# A nanobody interface with a Weiservirinae minor tail protein

The target is the minor tail protein from Weiservirinae: MPYTKSFRTIIPLEPGADLEVLRWLTRESFDRTAGNLGLTIVEYNEREVPWTDLPPKAAEHLPLRADEYTWHEFTAVGAIDEVAIEWLTAESAWRNAQAGGK

The starting nanobody (VHH) is: QVQLVESGGGMVQPGGSLRLSCAASGFTISDYLMHWVRRAPGKGPEWVSTITGESGDISYADSVEGRFTISRDNAKNTLYLQMNSLKPEDTALYYCAKEKVKNGEWIYIYWGQGTQVTVSS

In silico complex, binder last:
């Protein structure tokens, strides 16, 4: 089993649809998928992607009016428990050092 | 051409029942995990229920177990949520969602625009 594993999706959002629901569903899916592999998610990221820049895998499932959607890439990093503890501990120490020096 | 269209929402008194439908096109629902998720005004999203693709295993959130029933009709490519004994706290916009995971590299998630359920006296 690798120490870490990356997860990725790119999802269309119809005009007027609820981005917070998309974000929640995606993070729940990442958490569940990582958990099934014995991993804990230690990082989530998201960004909007122009539909003209979609990678080939996402382009396989384009809806009819792809240019009418906003496209959202979500990524996450999952880690085994030992690495997850170290990752989260180091991040807390870094964050405390940033806050403490002010 | 993936599309999910929720319907069946409406206004109902406490203790009432509603049946939500989610008509799917562009994919076969039995190949995917299918979920119901809801969002109440001013609140974050809440998972309601899931039916797994191949096995058809079913799970519910504690808040709805015993009152709600998820099901699917593969011939009509439609997912359902039967909601009984409805409470004011069930008031929300209800979405159906599809999900498939390919070895953790790609997670395919799509959902509809939702159907409103309002439970009030």
């Amino acid at each position: 089993m690798p120490y870490t594993k990356s997860f990725r999706t790119i999802i269309p959002l119809e005009p007027g649809a609820d981005l917070e629901v998309l974000r929640w569903l995606t993070r729940e899916s990442f958490d569940r998928t990582a958990g099934n592999l014995g991993l804990t998610i230690v990082e989530y990221n998201e960004r909007e992607v122009p539909w003209t820049d979609l990678p080939p895998k996402a382009a396989e499932h384009l809806p009819l009016r792809a240019d009418e959607y906003t496209w959202h890439e979500f990524t996450a990093v999952g880690a085994i428990d030992e690495v997850a503890i170290e990752w989260l501990t180091a991040e807390s120490a870094w964050r405390n050092a940033q806050a403490g020096g002010k | 051409q993936v599309q999910l269209v929720e319907s069946g929402g409406g206004m109902v008194q406490p203790g009432g029942s509603l049946r939500l439908s989610c008509a799917a096109s562009g994919f076969t629902i039995s190949d995917y995990l299918m979920h119901w998720v809801r969002r109440a005004p001013g609140k974050g999203p809440e998972w309601v229920s899931t039916i797994t693709g191949e096995s058809g295993d079913i799970s519910y959130a504690d808040s709805v177990e015993g009152r709600f029933t998820i099901s699917r009709d593969n011939a009509k490519n439609t997912l359902y949520l039967q909601m009984n004994s409805l409470k004011p706290e069930d008031t929300a916009l209800y979405y159906c969602a599809k999900e498939k995971v390919k070895n953790g590299e790609w997670i395919y998630i799509y959902w509809g625009q939702g159907t409103q359920v309002t439970v009030s006296s």

All structures and binding outcomes described here come from prediction rather than measurement.

## CDR3 and CDR1 around target His61

The p.Ile109Leu mutant (each chain is numbered sequentially) is predicted to bind about as strongly as the starting design. The change moves the branch point of a hydrophobic side chain in CDR3. Neither design can be placed reliably on the target, so there are no contacts to compare, and the starting design remains the incumbent, the best design so far.

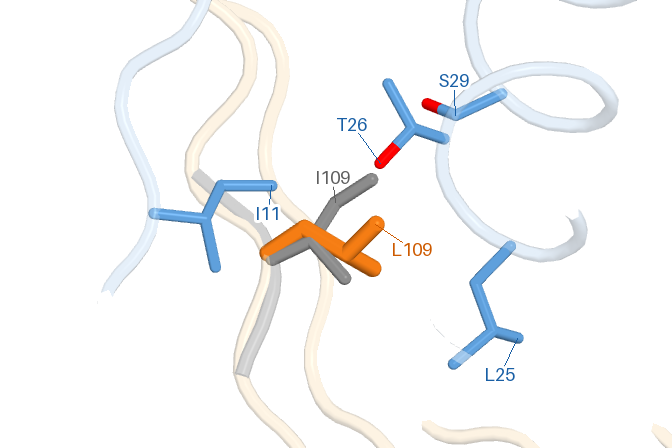
The p.Ile109Leu change, with the old side chain in gray, the new one in orange, and target Ile11, Leu25, Thr26 and Ser29 in blue. The close-ups each come from a single predicted structure, whose polar contacts are dashed; the description keeps to bonds found in a majority of the models.

For p.Lys102Glu together with p.Ile109Leu, the computed binding verdict is favorable. A defined complex emerges, in which Leu109 rests against target Ile11, Thr26 and Ser29. Glu102, also in CDR3, touches and hydrogen-bonds to target His61, although it lies near the like charge of target Glu60. Since leucine alone makes no evident difference, the glutamate appears to be needed for the gain, perhaps in cooperation with it. Both changes enter the incumbent.

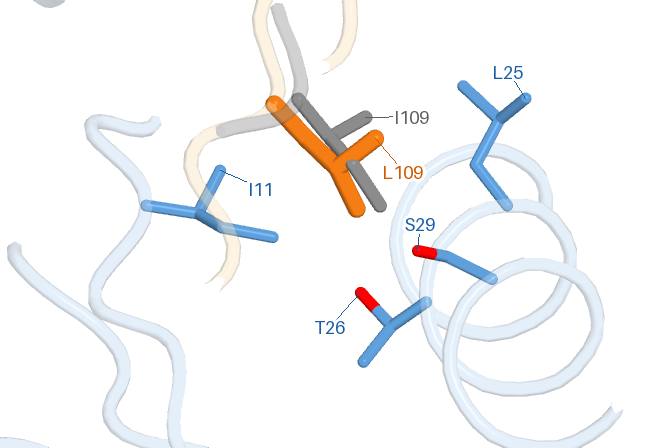
The p.Ile109Leu change of the double mutant, beside target Ile11, Leu25, Thr26 and Ser29.

After p.Ile29Phe and p.Tyr32Phe, both in CDR1, the modelled interface is plausibly more stable. Binder position 29 has no persistent contact before or after, while position 32 gives up hydrogen bonds to target His61 and the Glu60 backbone, along with its packing against that histidine. The binder's first two residues lose contacts with target Leu62, Pro63 and Arg65, whereas Trp106 gains target Lys57 and Ala58, and Leu109 gains target Leu25. The benefit may therefore come from a resettling of CDR3. Both phenylalanines are carried forward.

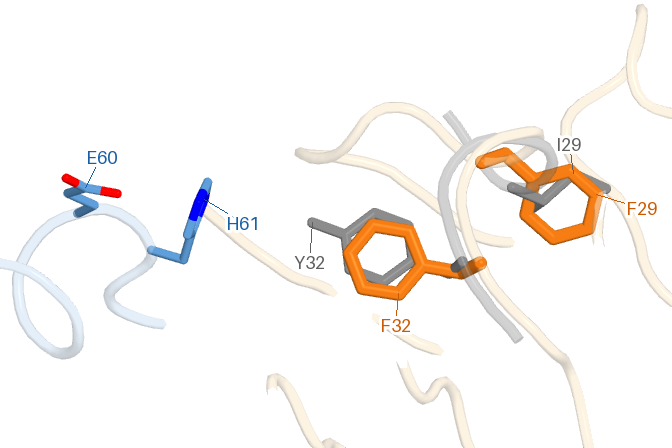
The p.Tyr32Phe and p.Ile29Phe changes, with target Glu60 and His61.

## The CDR3 loop and its surroundings

The mutant combining p.Val101Tyr and p.Ile107Thr is predicted to bind far less strongly than the incumbent. Both original residues lie against target Thr33, and Ile107 also touches target Phe30 while its backbone hydrogen-bonds to target Arg8 and Thr9. The mutant has no dependable binding geometry. Tyrosine may crowd the helix, or threonine may be too small and polar beside the aromatic ring, but the pair does not separate these effects.

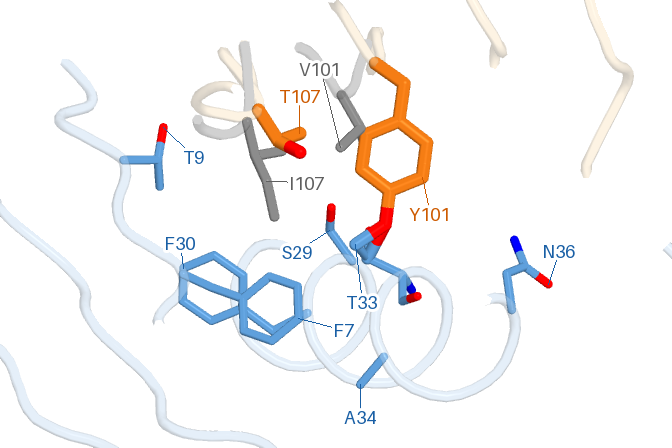
The p.Ile107Thr and p.Val101Tyr changes among target Phe7, Thr9, Phe30 and Thr33.

For p.Glu102Arg with p.Tyr110Lys, the predicted verdict is strongly unfavorable. In the incumbent, Glu102 now forms a salt bridge with target Lys57, and Tyr110 leans on target Pro12. With both replaced, no convincing complex is found. Arginine would face a like charge, and lysine lacks the flat ring that suits a proline surface, so either could contribute.

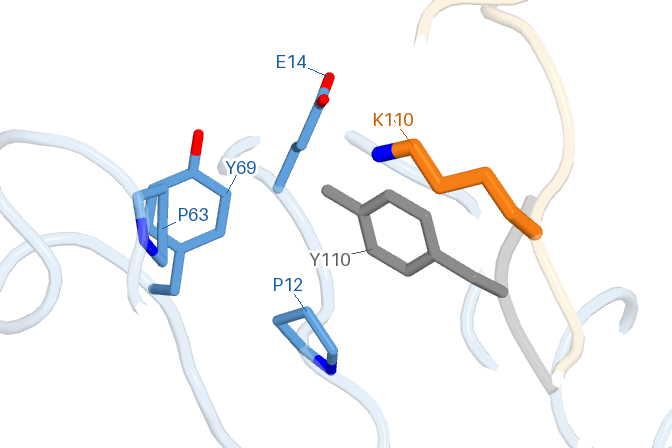
The p.Tyr110Lys change near target Pro12, Glu14, Pro63 and Tyr69.

The interface after p.Glu102Ile and p.Leu109His is expected to be much less stable. The nanobody's position on the target becomes uncertain. Isoleucine cannot pair with the charge of target Lys57, and histidine brings a polar ring to the place where Leu109 meets target Ile11, Leu25 and Thr26. Each is a plausible liability, though neither is tested alone.

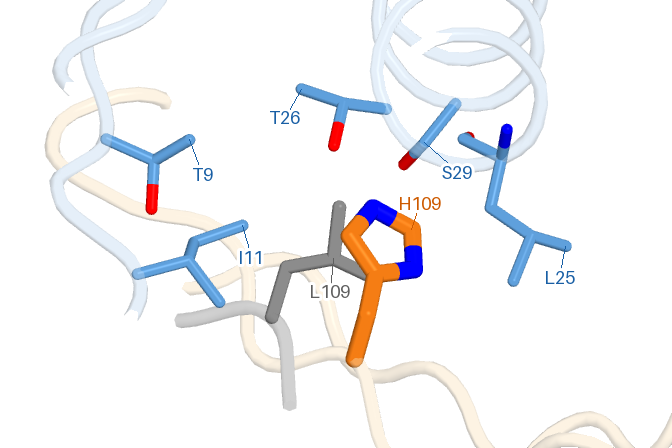
The p.Leu109His change, with target Thr9, Ile11, Leu25, Thr26 and Ser29.

The p.Phe32Tyr mutant is predicted to bind less strongly. Phe32 has no lasting target contact, whereas the restored tyrosine hydrogen-bonds to target His61, and binder Tyr110 gains a contact with target Pro63. These additions do not explain the decline. The reversion nevertheless isolates a preference for phenylalanine, which stays in the incumbent, and shows that an extra hydrogen bond need not improve a design.

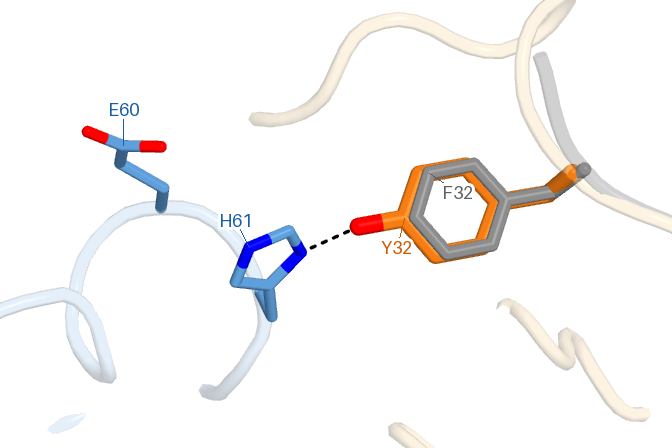
The p.Phe32Tyr change beside target Glu60 and His61.

With p.Glu102Val and p.Asn103Glu, the computed verdict is strongly unfavorable. Val102 still touches target Lys57 but cannot form the salt bridge. Asn103 only grazes target Lys5, and Glu103 is similarly marginal against target Lys5 and Lys57, so a charge one position along appears to be a poor substitute. Elsewhere, binder Val37 replaces Ala97 against target Leu25, Trp106 reaches target Pro55, and binder Arg39 loses its packing against target Asp18.

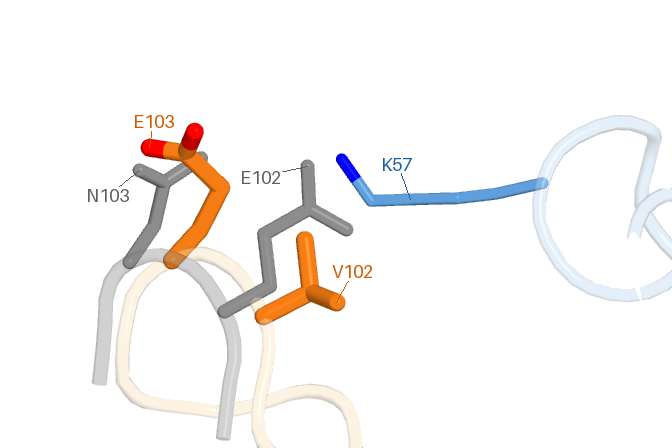
The p.Asn103Glu and p.Glu102Val changes, with target Lys57.

After p.Tyr108Asp, the modelled interface is plausibly more stable. Tyr108 lies against target His61, while the aspartate holds no regular contact, and binder Trp106 newly touches target Thr9. The benefit thus seems indirect: removing a bulky ring may let CDR3 settle against the target strand, although the contacts do not establish this. Asp108 joins the incumbent.

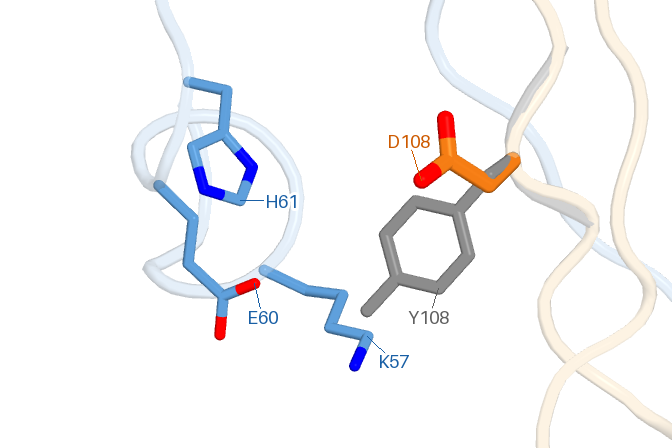
The p.Tyr108Asp change near target Lys57, Glu60 and His61.

## CDR3 between the target strand and helix

The mutant carrying p.Trp106Ile and p.Ile107Val is predicted to bind far less strongly. In the incumbent, Trp106 spans target Arg8, Thr9 and Ile10 on the strand and target Lys57 and Ala58 beyond it. Ile107 sits among target Phe7, Phe30 and Thr33, with its backbone bonded to the strand. Both replacements are smaller and may leave these surfaces poorly covered, and the mutant cannot be positioned with confidence.

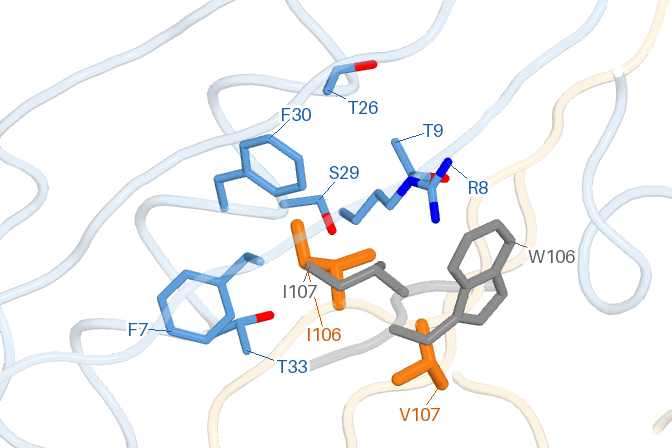
The p.Trp106Ile and p.Ile107Val changes laid onto the incumbent's pose, with target Phe7, Arg8, Thr9, Phe30 and Thr33.

For p.Leu109Phe with p.Tyr110Asn, the predicted verdict is unfavorable. Phe109 retains leucine's contacts with target Ile11 and Leu25 but loses those with target Thr26 and Ser29. Asn110 gives up the tyrosine's packing against target Pro12 and merely brushes target Ile11. A rigid ring may fit the helix less well, or the shorter asparagine may leave the proline exposed.

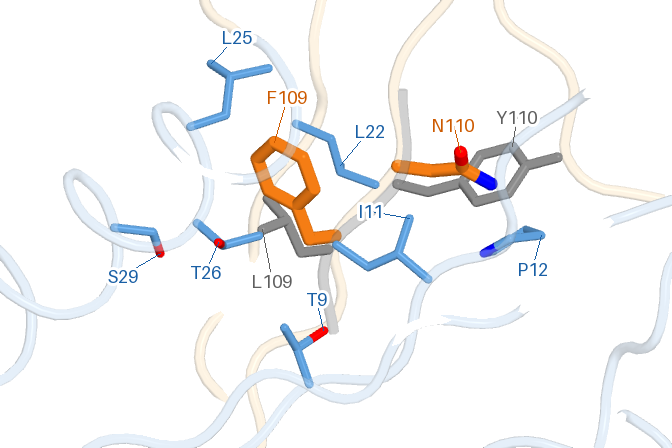
The p.Leu109Phe and p.Tyr110Asn changes among target Ile11, Pro12, Leu25, Thr26 and Ser29.

The interface after p.Trp106Ile alone is expected to be much less stable. Without the tryptophan that links the target strand to target Lys57 and Ala58, no reliable arrangement remains. Here the effect belongs to a single position, and it suggests that hydrophobicity is insufficient: a compact, β-branched side chain probably cannot match the breadth of the indole ring.

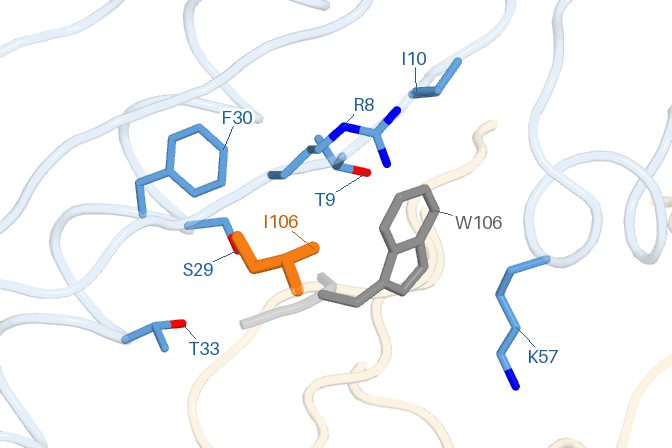
The p.Trp106Ile change, with target Arg8, Thr9, Ile10 and Lys57.

The mutant with p.Glu105Arg and p.Ile107Met is predicted to bind far less strongly. Arg105 preserves the backbone hydrogen bond to target Arg8 but loses the glutamate's packing and salt bridge with target Lys5. Met107 keeps the contacts of isoleucine and adds packing against target Arg8 and Ser29. Charge reversal is the more visible explanation, although a cost from the flexible methionine cannot be excluded.

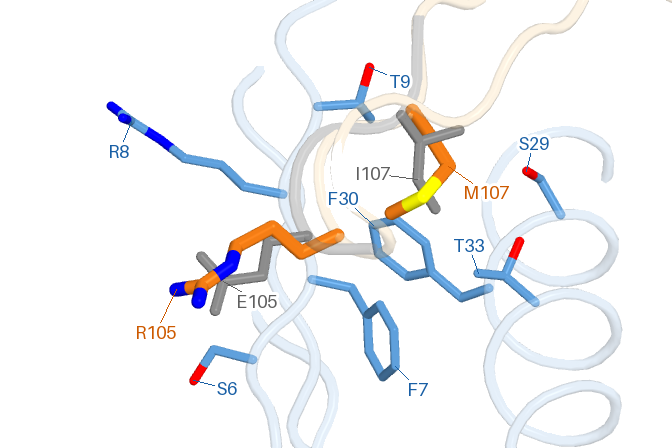
The p.Ile107Met and p.Glu105Arg changes beside target Phe7, Arg8, Thr9, Ser29, Phe30 and Thr33.

For p.Trp106Ile combined with p.Leu109Ile, the computed verdict is strongly unfavorable. The complex becomes ill defined, so neither the tryptophan's contacts nor those of Leu109 with target Ile11, Leu25, Thr26 and Ser29 have clear counterparts. Replacing the tryptophan is already enough for a decline of this size, which obscures any effect of Ile109.

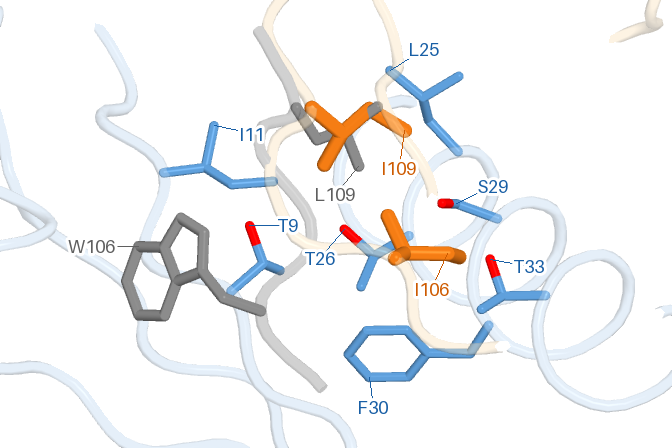
The p.Trp106Ile and p.Leu109Ile changes superposed on the incumbent's pose, with target Thr9, Ile11, Leu25, Thr26 and Ser29.

After p.Thr28Lys and p.Trp106Ile, the interface is predicted to be much less stable. Binder Thr28, in CDR1, makes no consistent target contact, whereas Trp106 is extensively engaged. The mutant again lacks a trustworthy placement. Loss of the indole probably accounts for this, and the lysine provides no evident rescue.

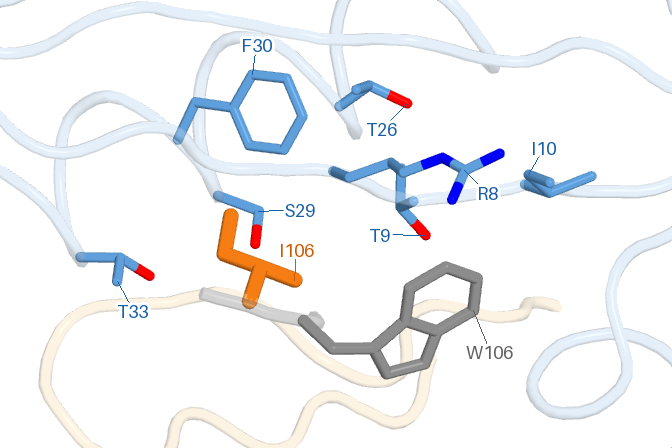
The p.Trp106Ile change laid onto the incumbent's pose, near target Arg8, Thr9, Ile10 and Phe30.

The p.Leu109Ile mutant is predicted to bind less strongly. Isoleucine keeps target Ile11 and Ser29 within reach but loses target Leu25 and Thr26, and the hydrogen bond from binder His35 to target Arg32 also disappears. Because the two side chains are isomers, shape is the likely cause, with leucine's more distant branch reaching the helix better. A preference that is invisible in the starting design thus appears once there is a defined interface.

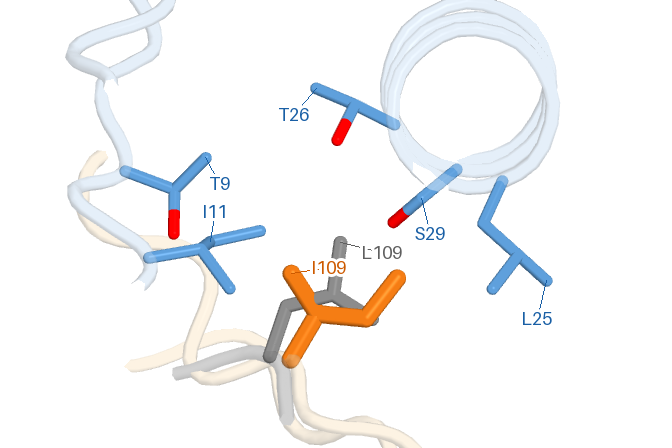
The p.Leu109Ile change among target Thr9, Ile11, Leu25, Thr26 and Ser29.

## The helix face around target Arg32

For p.Glu99Arg with p.Glu102Ile, the predicted verdict is strongly unfavorable. Glu99, in CDR3, touches and hydrogen-bonds to target Ser29 and forms a salt bridge with target Arg32, while Glu102 pairs with target Lys57. The mutant reverses one charge and removes the other, and it yields no credible bound structure. Lost charge complementarity is a reasonable inference, but each change's share is unknown.

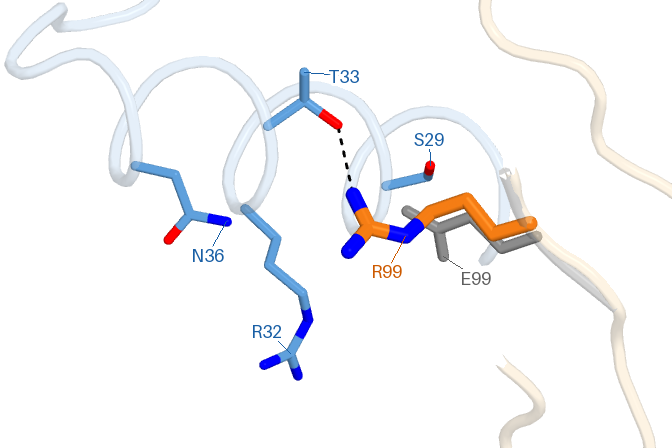
The p.Glu99Arg change, with target Ser29, Arg32, Thr33 and Asn36.

The interface after p.His35Ala is expected to be much less stable. This CDR1 histidine hydrogen-bonds to target Arg32, whereas alanine has no sustained contact. The framework contacts also shift: binder Val37 loses its packing against target Trp24, and binder Arg39 against target Asp18 and Glu20, while binder Trp47 gains target Glu28. The histidine may therefore help to align the whole framework face with the helix.

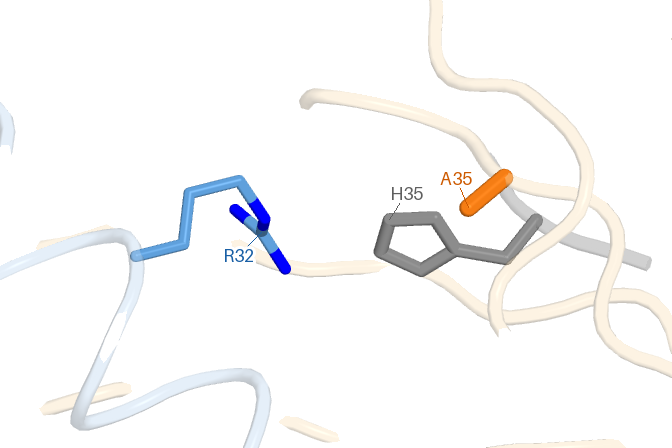
The p.His35Ala change beside target Arg32.

The mutant combining p.Ile107Leu and p.Tyr110Arg is predicted to bind far less strongly. Leu107 retains the backbone hydrogen bonds and the contact with target Phe30, but trades packing against target Phe7 and Thr33 for Thr9, Thr26 and Ser29. Arg110 still touches target Pro12, while binder Arg39 loses its packing against target Asp18 and Val21. Either the altered branching or the exchange of a ring for a positive charge could disturb the fit.

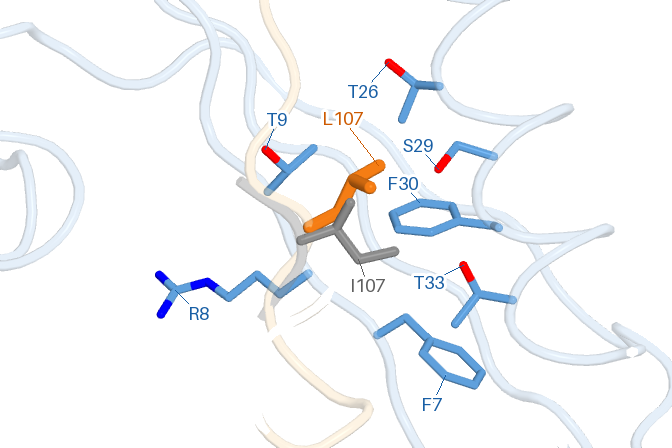
The p.Ile107Leu change among target Phe7, Thr9, Thr26, Ser29, Phe30 and Thr33.

## The interface as a whole

The best design overall is the incumbent established by p.Tyr108Asp, which also carries p.Ile29Phe, p.Tyr32Phe, p.Lys102Glu and p.Ile109Leu. It is predicted to bind far better than the starting design, with moderate confidence in the modelled interface.

Its sequence is: QVQLVESGGGMVQPGGSLRLSCAASGFTFSDFLMHWVRRAPGKGPEWVSTITGESGDISYADSVEGRFTISRDNAKNTLYLQMNSLKPEDTALYYCAKEKVENGEWIDLYWGQGTQVTVSS

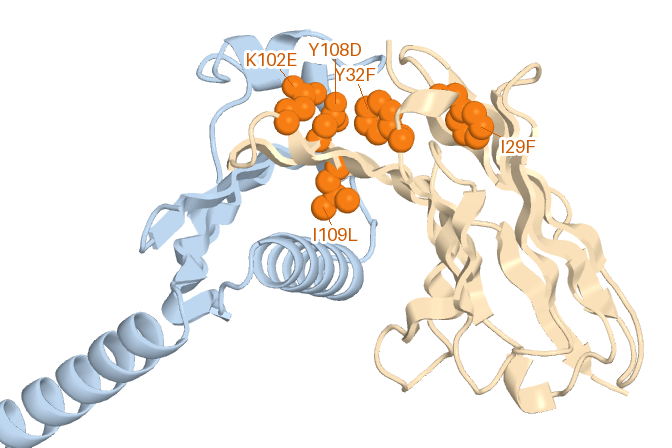
The whole final complex, with the target in pale blue, the binder in pale orange, and side chains that differ from the start as orange spheres.

The predictions favor a binder whose CDR3 pairs its backbone with the target strand at Arg8 and covers the adjoining surface with well-shaped hydrophobic side chains. Single changes support a broad tryptophan at binder position 106 and leucine at 109, each in preference to isoleucine. Ile107, against target Phe7 and Phe30, and Tyr110, against target Pro12, also appear worth keeping, although that evidence comes from paired changes.

Around this core, the models favor acidic side chains at binder positions 99, 102 and 105, facing target Arg32, Lys57 and Lys5 respectively, again largely on the evidence of paired changes. Single changes support the hydrogen-bonding His35, and Phe32 and Asp108 over tyrosines that contact target His61. The framework completes the modelled interface, with binder Arg39 opposite target Asp18 and Glu20, and binder Val37, Pro45, Trp47 and Trp111 along the helix around target Val21 and Trp24, but these positions are untested.

The predictions argue against shrinking the central tryptophan, removing His35, neutralizing or reversing the CDR3 glutamates, and placing polar side chains at binder positions 107 and 109. They also caution against judging a change by its added contacts alone, since this target appears to reward matching shape and charge.